# Editing a minibinder against an aromatic-ring-hydroxylating dioxygenase

The chemical problem at this site was to cover greasy methionine and leucine side chains while accommodating the arginines, acidic residues and backbone polar groups among them. The target was an aromatic-ring-hydroxylating dioxygenase from Nitrobacteraceae, possibly a single domain of it, and the binder was a 71-residue miniprotein. All structures and changes in binding were computed, with none measured.

Target sequence: MSEDDYLKIATRVLFTEARLLDQKKFRDWVKLYADDAIFWVPAWKDEYETTSNPNRELSMIYHENSYGLSDRIDRIQSRKSITAMPLPRTVHSYTNIMVDAASTDSIEGNACFTVHTYDPRACKSHTNFGRLEFRLRRLGEAWLIGFKKISLTNDQMATALDFYSV

Starting binder: GPISIENLYDADATDADIQALVDFFAKNASLEEIERYVAYIERQFAQLGEPYQRNLREFKQALIDAGLLAR

Predicted structure:
Amino acid sequence: MSEDDYLKIATRVLFTEARLLDQKKFRDWVKLYADDAIFWVPAWKDEYETTSNPNRELSMIYHENSYGLSDRIDRIQSRKSITAMPLPRTVHSYTNIMVDAASTDSIEGNACFTVHTYDPRACKSHTNFGRLEFRLRRLGEAWLIGFKKISLTNDQMATALDFYSV
Amino acid sequence: GPISIENLYDADATDADIQALVDFFAKNASLEEIERYVAYIERQFAQLGEPYQRNLREFKQALIDAGLLAR
Repeated sequence: MSEDDYLKIATRVLFTEARLLDQKKFRDWVKLYADDAIFWVPAWKDEYETTSNPNRELSMIYHENSYGLSDRIDRIQSRKSITAMPLPRTVHSYTNIMVDAASTDSIEGNACFTVHTYDPRACKSHTNFGRLEFRLRRLGEAWLIGFKKISLTNDQMATALDFYSV
Repeated sequence: GPISIENLYDADATDADIQALVDFFAKNASLEEIERYVAYIERQFAQLGEPYQRNLREFKQALIDAGLLAR
């Protein structure tokens, strides 16, 4: 496979997860992740550095396997009063998608991301944006996300942060 | 294991969710680091209302009760 073929695969995976998140098809979205996938949003230490060791340092979000994401989905979908906690409307965009290394069974890459969010009750918009590092793993004919690190450039939240808004 | 401030972003956060973050700080962070993390979390929560402000207040109180944060 050429580098362009690996880039097409990575692009398809990222665009698929963006579509599923924006459609709020979270059960389908989490199936894109390997069972042992890491989903990580570091925190900021100060003006200059994010945290880098999730075992010793704070993260905004950290899941060490896909069951952590499934648990979040369960909590969101089981809430009795959706009007107390409405999910924002979102558009996820990925740009500058690059493959750093690839083999027949793995792809490592990076991208930029932007998530426009809109809270229809408050009539307020907010944008989360930054850089994304990813590793994809081949399982049979499928390519699954085994690692996703989301480095937010903005460190001021207008809403609660969760998997659907990054 | 790893833990995150996501425990405080949940409208239905439990005492156990809050205590897990306190326990993580107690195990892994110096008092200086805890002060920096608390300031960071306060800034992230600055535009959030209830129940997130309640979660933050309960978290800070639990740190104080554990001797990890000054009053």

Each step made one edit to the parent, meaning the best design up to that point, and was compared with it.

## 1. Y9F

Binder Y9, in the N-terminal loop, lay against target M60, A160 and L161. The Y9F variant's predicted affinity increased, and it became the parent. F9 kept those contacts and added target M157, while binder N7 gained hydrogen bonds to target R72 and R75. Removing the hydroxyl probably suited the ring's nonpolar surroundings.

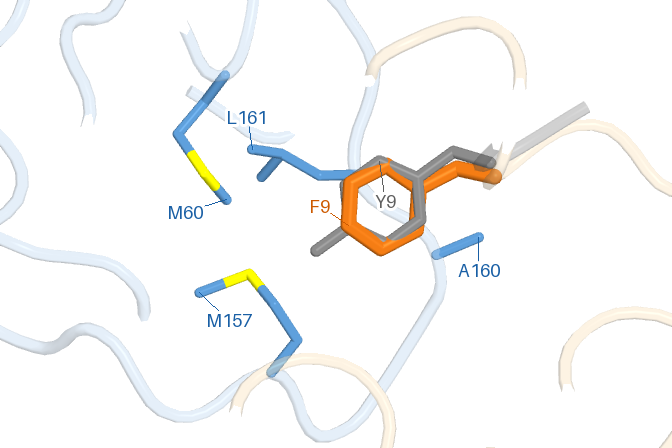
Y9F beside target M60, M157, A160 and L161, with the old side chain gray, the new one orange and target residues blue. Only one of the repeated predictions is pictured each time, with dashes for its possible hydrogen bonds; the description keeps to bonds found in a majority of the models.

## 2. Y37P

Y37, in the binder's second helix, rested on target L58. The modelled effect of Y37P on binding was neutral, and the parent stayed. P37 made no steady target contact, and binder F25 also lost touch with L58. These losses, and proline's tendency to disrupt helices, left the tolerance unexplained.

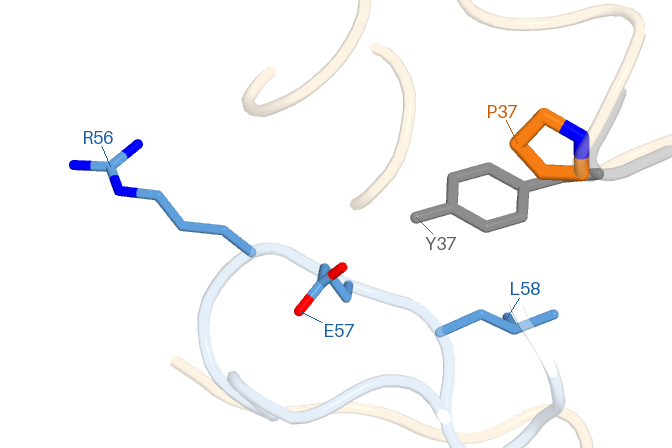
Y37P with target R56, E57 and L58.

## 3. A11P

Binder loop residue A11 had no lasting contact with the target. A11P was predicted to favor complex formation and was carried forward. P11 reached target R79 and M85, although binder D12 lost a salt bridge to target R75. The proline ring may have both supplied nonpolar surface and stiffened the loop.

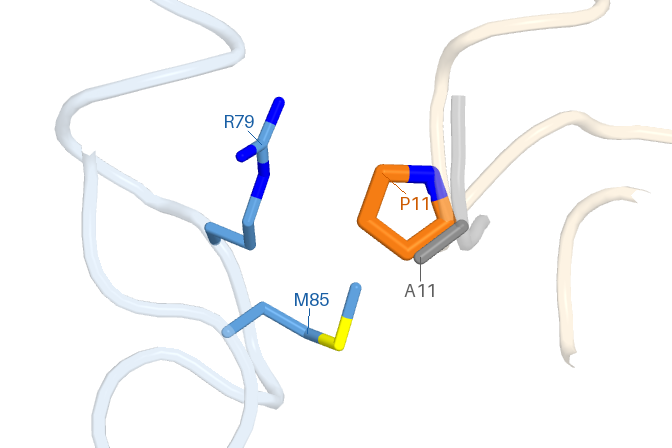
A11P with target R79 and M85.

## 4. A29M

A29, in the loop after the binder's first helix, made no consistent target contact. Swapping in A29M gave a stronger predicted binder, which became the parent. M29 lay along target E57, which binder Y37 now touched too. A long, flexible side chain could plausibly reach the glutamate's methylene groups where alanine could not.

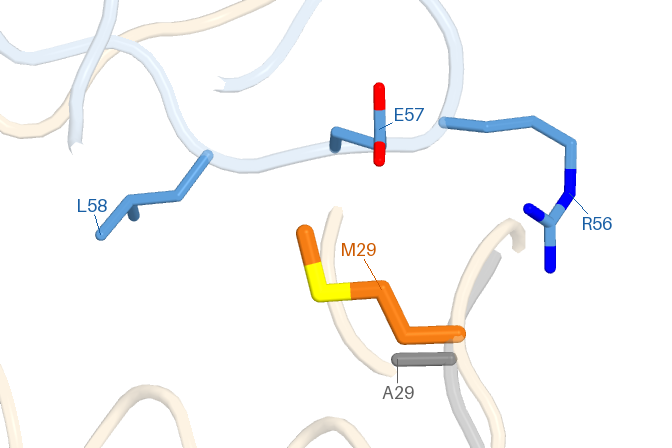
A29M with target R56, E57 and L58.

## 5. E6V

Binder loop residue E6 formed a salt bridge with target R72, hydrogen-bonded to H63 and the M60 backbone, touched I61 and sat near the like-charged D162. In mutant E6V, computed binding was preserved, and the parent was retained. Valine kept the backbone bond and contact with I61 and R72. Relief of repulsion from D162 may have offset the lost polar bonds.

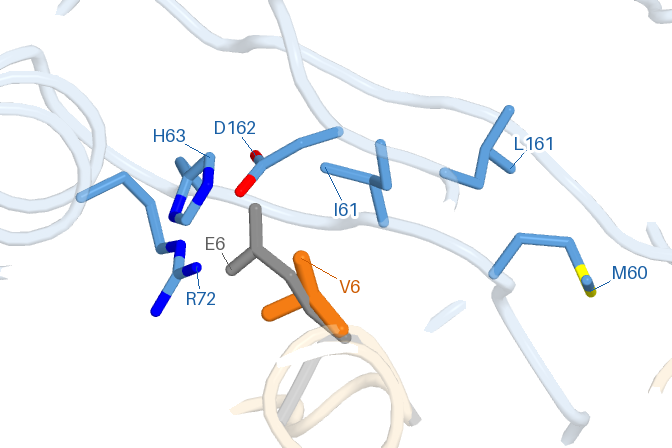
E6V with target M60, I61, H63, R72, L161 and D162.

## 6. S4R

S4, in the binder's N-terminal loop, fitted against target S59, I61 and Y62 and hydrogen-bonded to the Y62 backbone. The S4R variant's predicted affinity decreased sharply, so it was dropped. R4 kept that bond and added one to target H63, but left S59. Binder E6 and D10 stopped packing against target R72, and binder F9 left target M60. A larger, charged residue apparently disturbed how the loop sat.

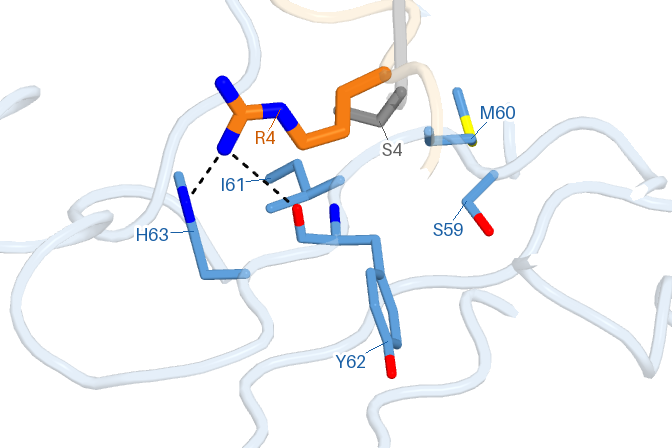
S4R with target S59, M60, I61, Y62 and H63.

## 7. L48M

L48, in the loop after the binder's second helix, covered target M157, A158 and T159. The computed effect of L48M was neutral, and leucine stayed. Methionine touched the same residues, suggesting that either hydrophobic shape could serve.

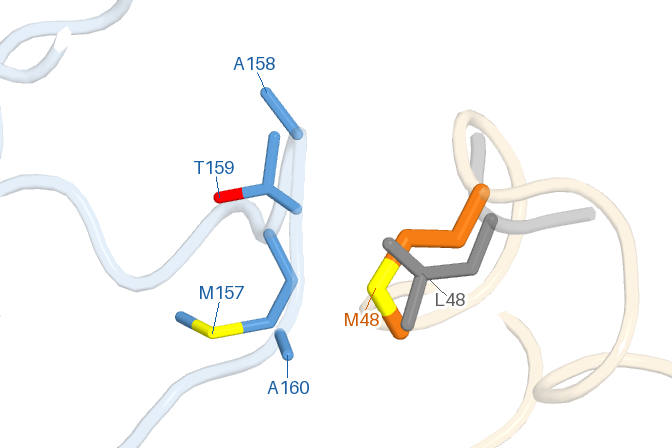
L48M with target M157, A158, T159 and A160.

## 8. Y52F

Y52, in the binder's third helix, leaned on target M85 and A160. In the model, Y52F left complex formation essentially unaffected, and it was not adopted. F52 kept both partners, so the hydroxyl probably contributed little.

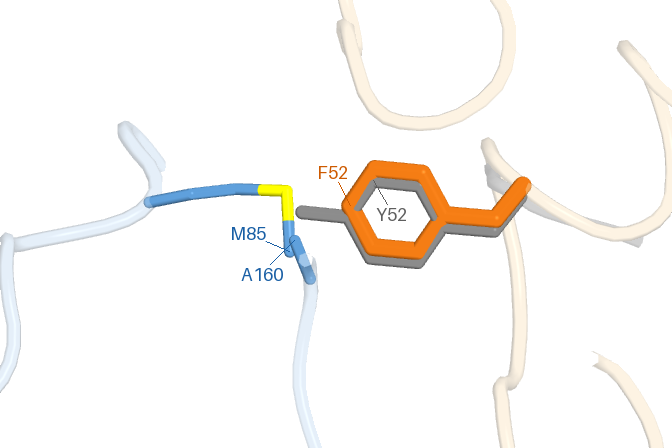
Y52F with target M85 and A160.

## 9. S4D

The parent's S4 still adjoined target S59, I61 and Y62, with its hydrogen bond to the Y62 backbone. Swapping in S4D gave a much weaker predicted binder, which was discarded. D4 kept those contacts and added target M60, while binder D10 stopped packing against target R72. The contacts alone did not explain so large a drop. Since arginine had also fared badly, the position seemed to disfavor extra bulk or charge of either sign.

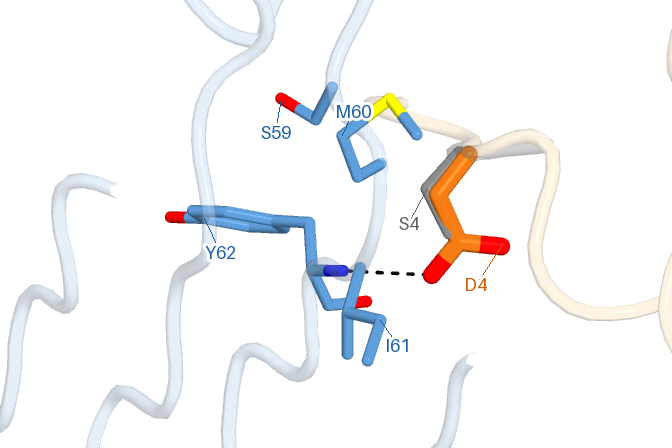
S4D with target S59, M60, I61 and Y62.

## 10. M29L

Binder M29, introduced in step 4, lay against target E57. In mutant M29L, predicted binding was diminished, and methionine stayed. L29 only grazed target R56, and binder Y37 lost its E57 contact as well. Like alanine, leucine missed E57, suggesting that methionine's reach mattered more than hydrophobicity alone.

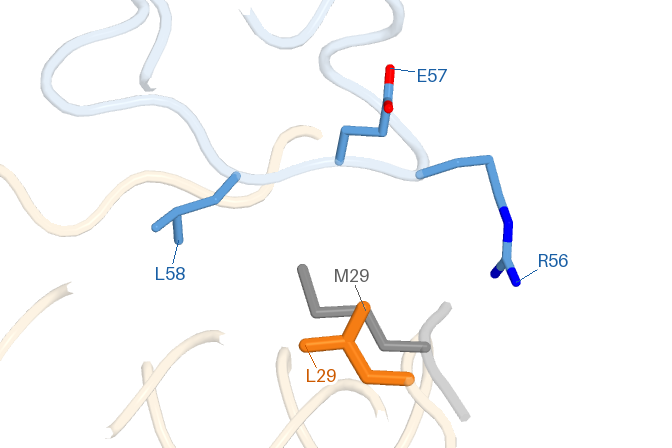
M29L with target R56, E57 and L58.

## 11. D12N

Binder loop residue D12 touched target K80 and hydrogen-bonded to S81. The D12N variant's predicted affinity was maintained, and the parent was unchanged. N12 gave up both interactions and merely brushed target R75 and R79, so the aspartate's contacts were probably worth little.

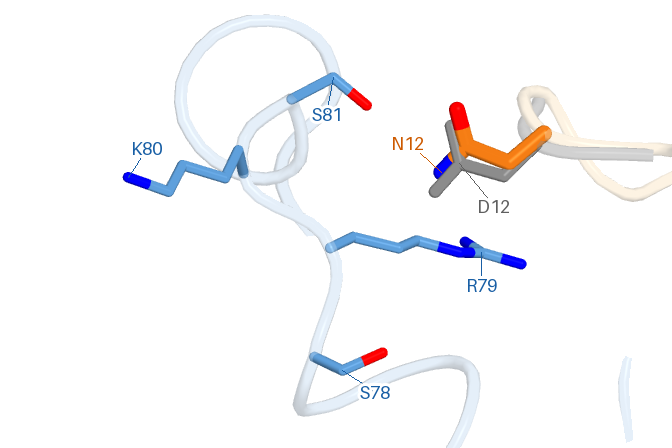
D12N with target S78, R79, K80 and S81.

## 12. D17N

D17, in the binder's first helix, formed a salt bridge with target R75. The effect of D17N on modelled binding was neutral, and aspartate was kept. N17 hydrogen-bonded to R75 instead, and binder D12 gained a salt bridge to target R79. Together these may have compensated for the lost ion pair.

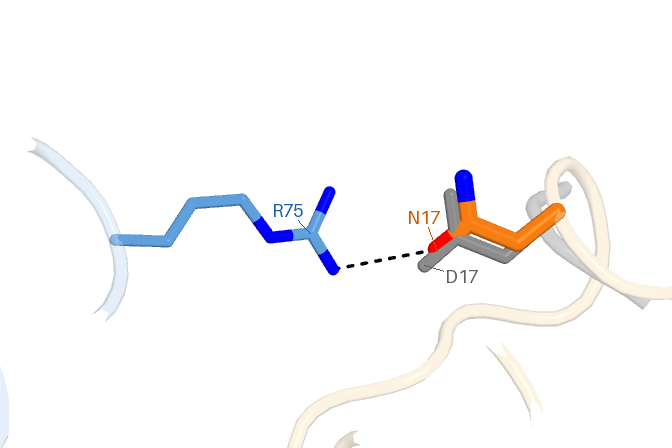
D17N with target R75.

## 13. I41F

I41, in the binder's second helix, sat against target L58. I41F was predicted to disfavor complex formation strongly and was set aside. F41 hardly met L58, and the N-terminal loop rearranged: binder I3 and I5 gained backbone hydrogen bonds, while S4 lost its packing against target S59 and Y62, and F9 left target M60. The ring was probably too bulky for the space that isoleucine had filled.

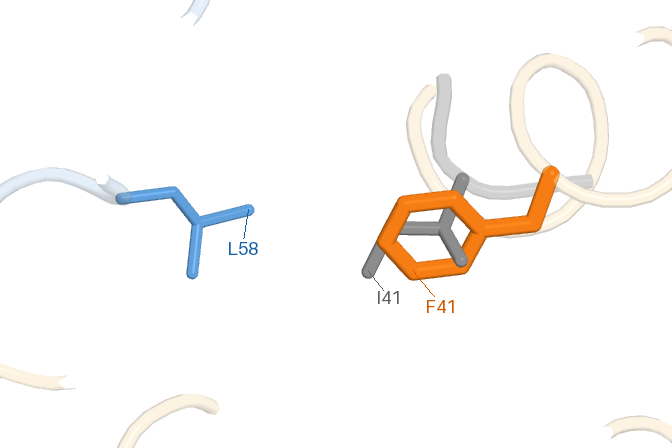
I41F with target L58.

## 14. Q47N

Binder loop residue Q47 only skimmed target M157 and A158. With Q47N swapped in, the design was expected to bind much like the parent, which stayed. N47 made equally faint contact with target Q156 and M157, consistent with a peripheral position.

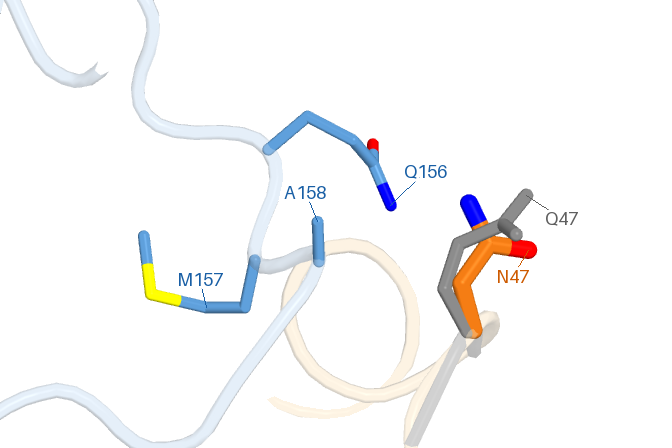
Q47N with target Q156, M157 and A158.

## 15. Q47L

The parent's Q47 again offered only marginal contact with target M157 and A158. In mutant Q47L, predicted binding was preserved, and glutamine remained. L47 settled against target Q156 and A158, and binder Q44 gained hydrogen bonds to the target backbone, but binder Y40 lost its hydrogen bond to target D155. With asparagine also neutral, side-chain identity seemed to matter little here.

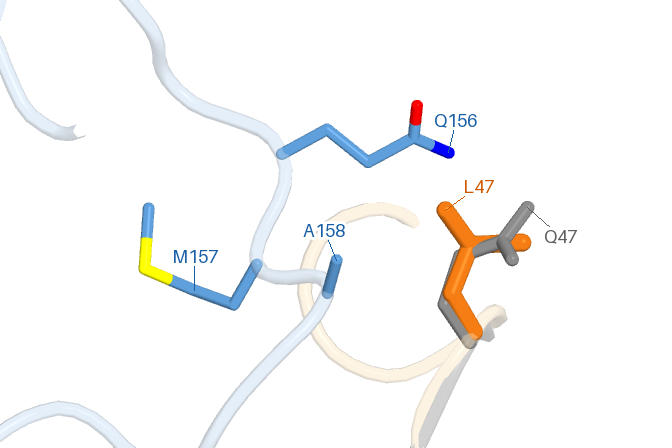
Q47L with target Q156, M157 and A158.

## 16. I5S

Binder loop residue I5 paired its backbone with that of target S59 and touched M60. The I5S variant's computed affinity was maintained, and it did not replace the parent. S5 lost the M60 contact but kept the backbone hydrogen bond, which was probably this position's main contribution.

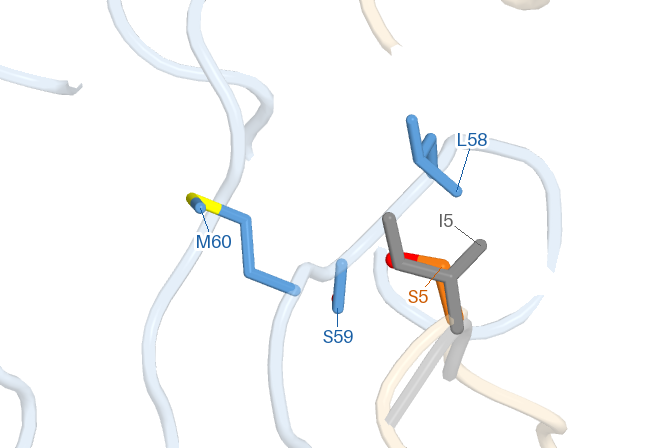
I5S with target L58, S59 and M60.

## 17. F25L

F25, in the binder's first helix, pressed against target L58. The predicted effect of F25L was detrimental, and phenylalanine was retained. L25 still touched L58, but binder S4 lost its hydrogen bond to the target Y62 backbone, binder Y37 left target E57, and binder Y40 left target A43. The larger ring may have helped hold the surrounding interface in position.

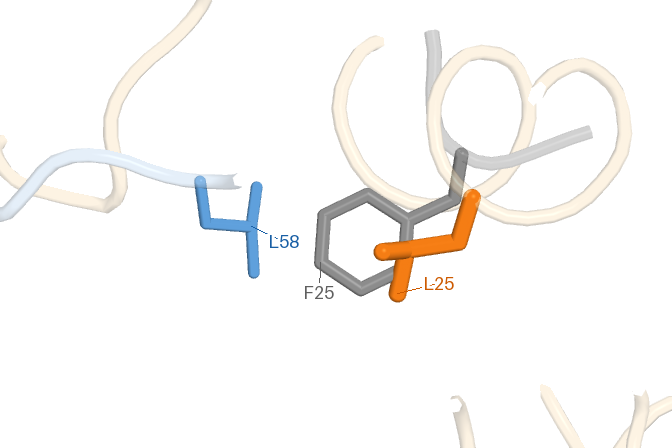
F25L with target L58.

## The best design

The best design was the parent from step 4, carrying Y9F + A11P + A29M. Its predicted binding was far better than that of the starting design, and its interface was modelled with confidence.

Final binder: GPISIENLFDPDATDADIQALVDFFAKNMSLEEIERYVAYIERQFAQLGEPYQRNLREFKQALIDAGLLAR

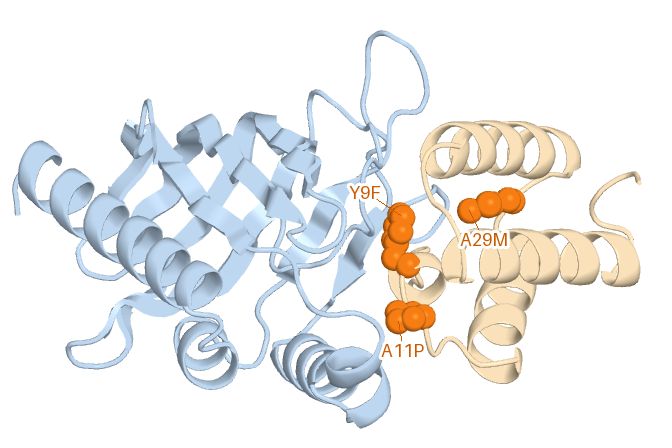
The whole final complex, with the target pale blue, the binder pale orange and side chains that differ from the start as orange spheres.

## What the target wanted from a binder

The predictions favored nonpolar contacts around an N-terminal binder loop that ran along target S59 to Y62 and hydrogen-bonded to its backbone. In that loop, they favored small, neutral serine at position 4, phenylalanine at 9 against target M60, M157, A160 and L161, and proline at 11 against target M85. Around target L58, the preferred binder residues were aromatic F25 and branched I41, with the long side chain of M29 reaching target E57.

Binder positions 5, 6, 12, 17, 37, 47, 48 and 52 tolerated the replacements tried, without predicted gain. The salt bridges from binder E6 and D17 were each dispensable, while binder D10's bridges to target R72 and R75 and binder Y40's contacts went untested. The changes to avoid, according to the predictions, were above all a larger, charged residue at binder position 4 or phenylalanine at 41, followed by leucine at 25 or 29.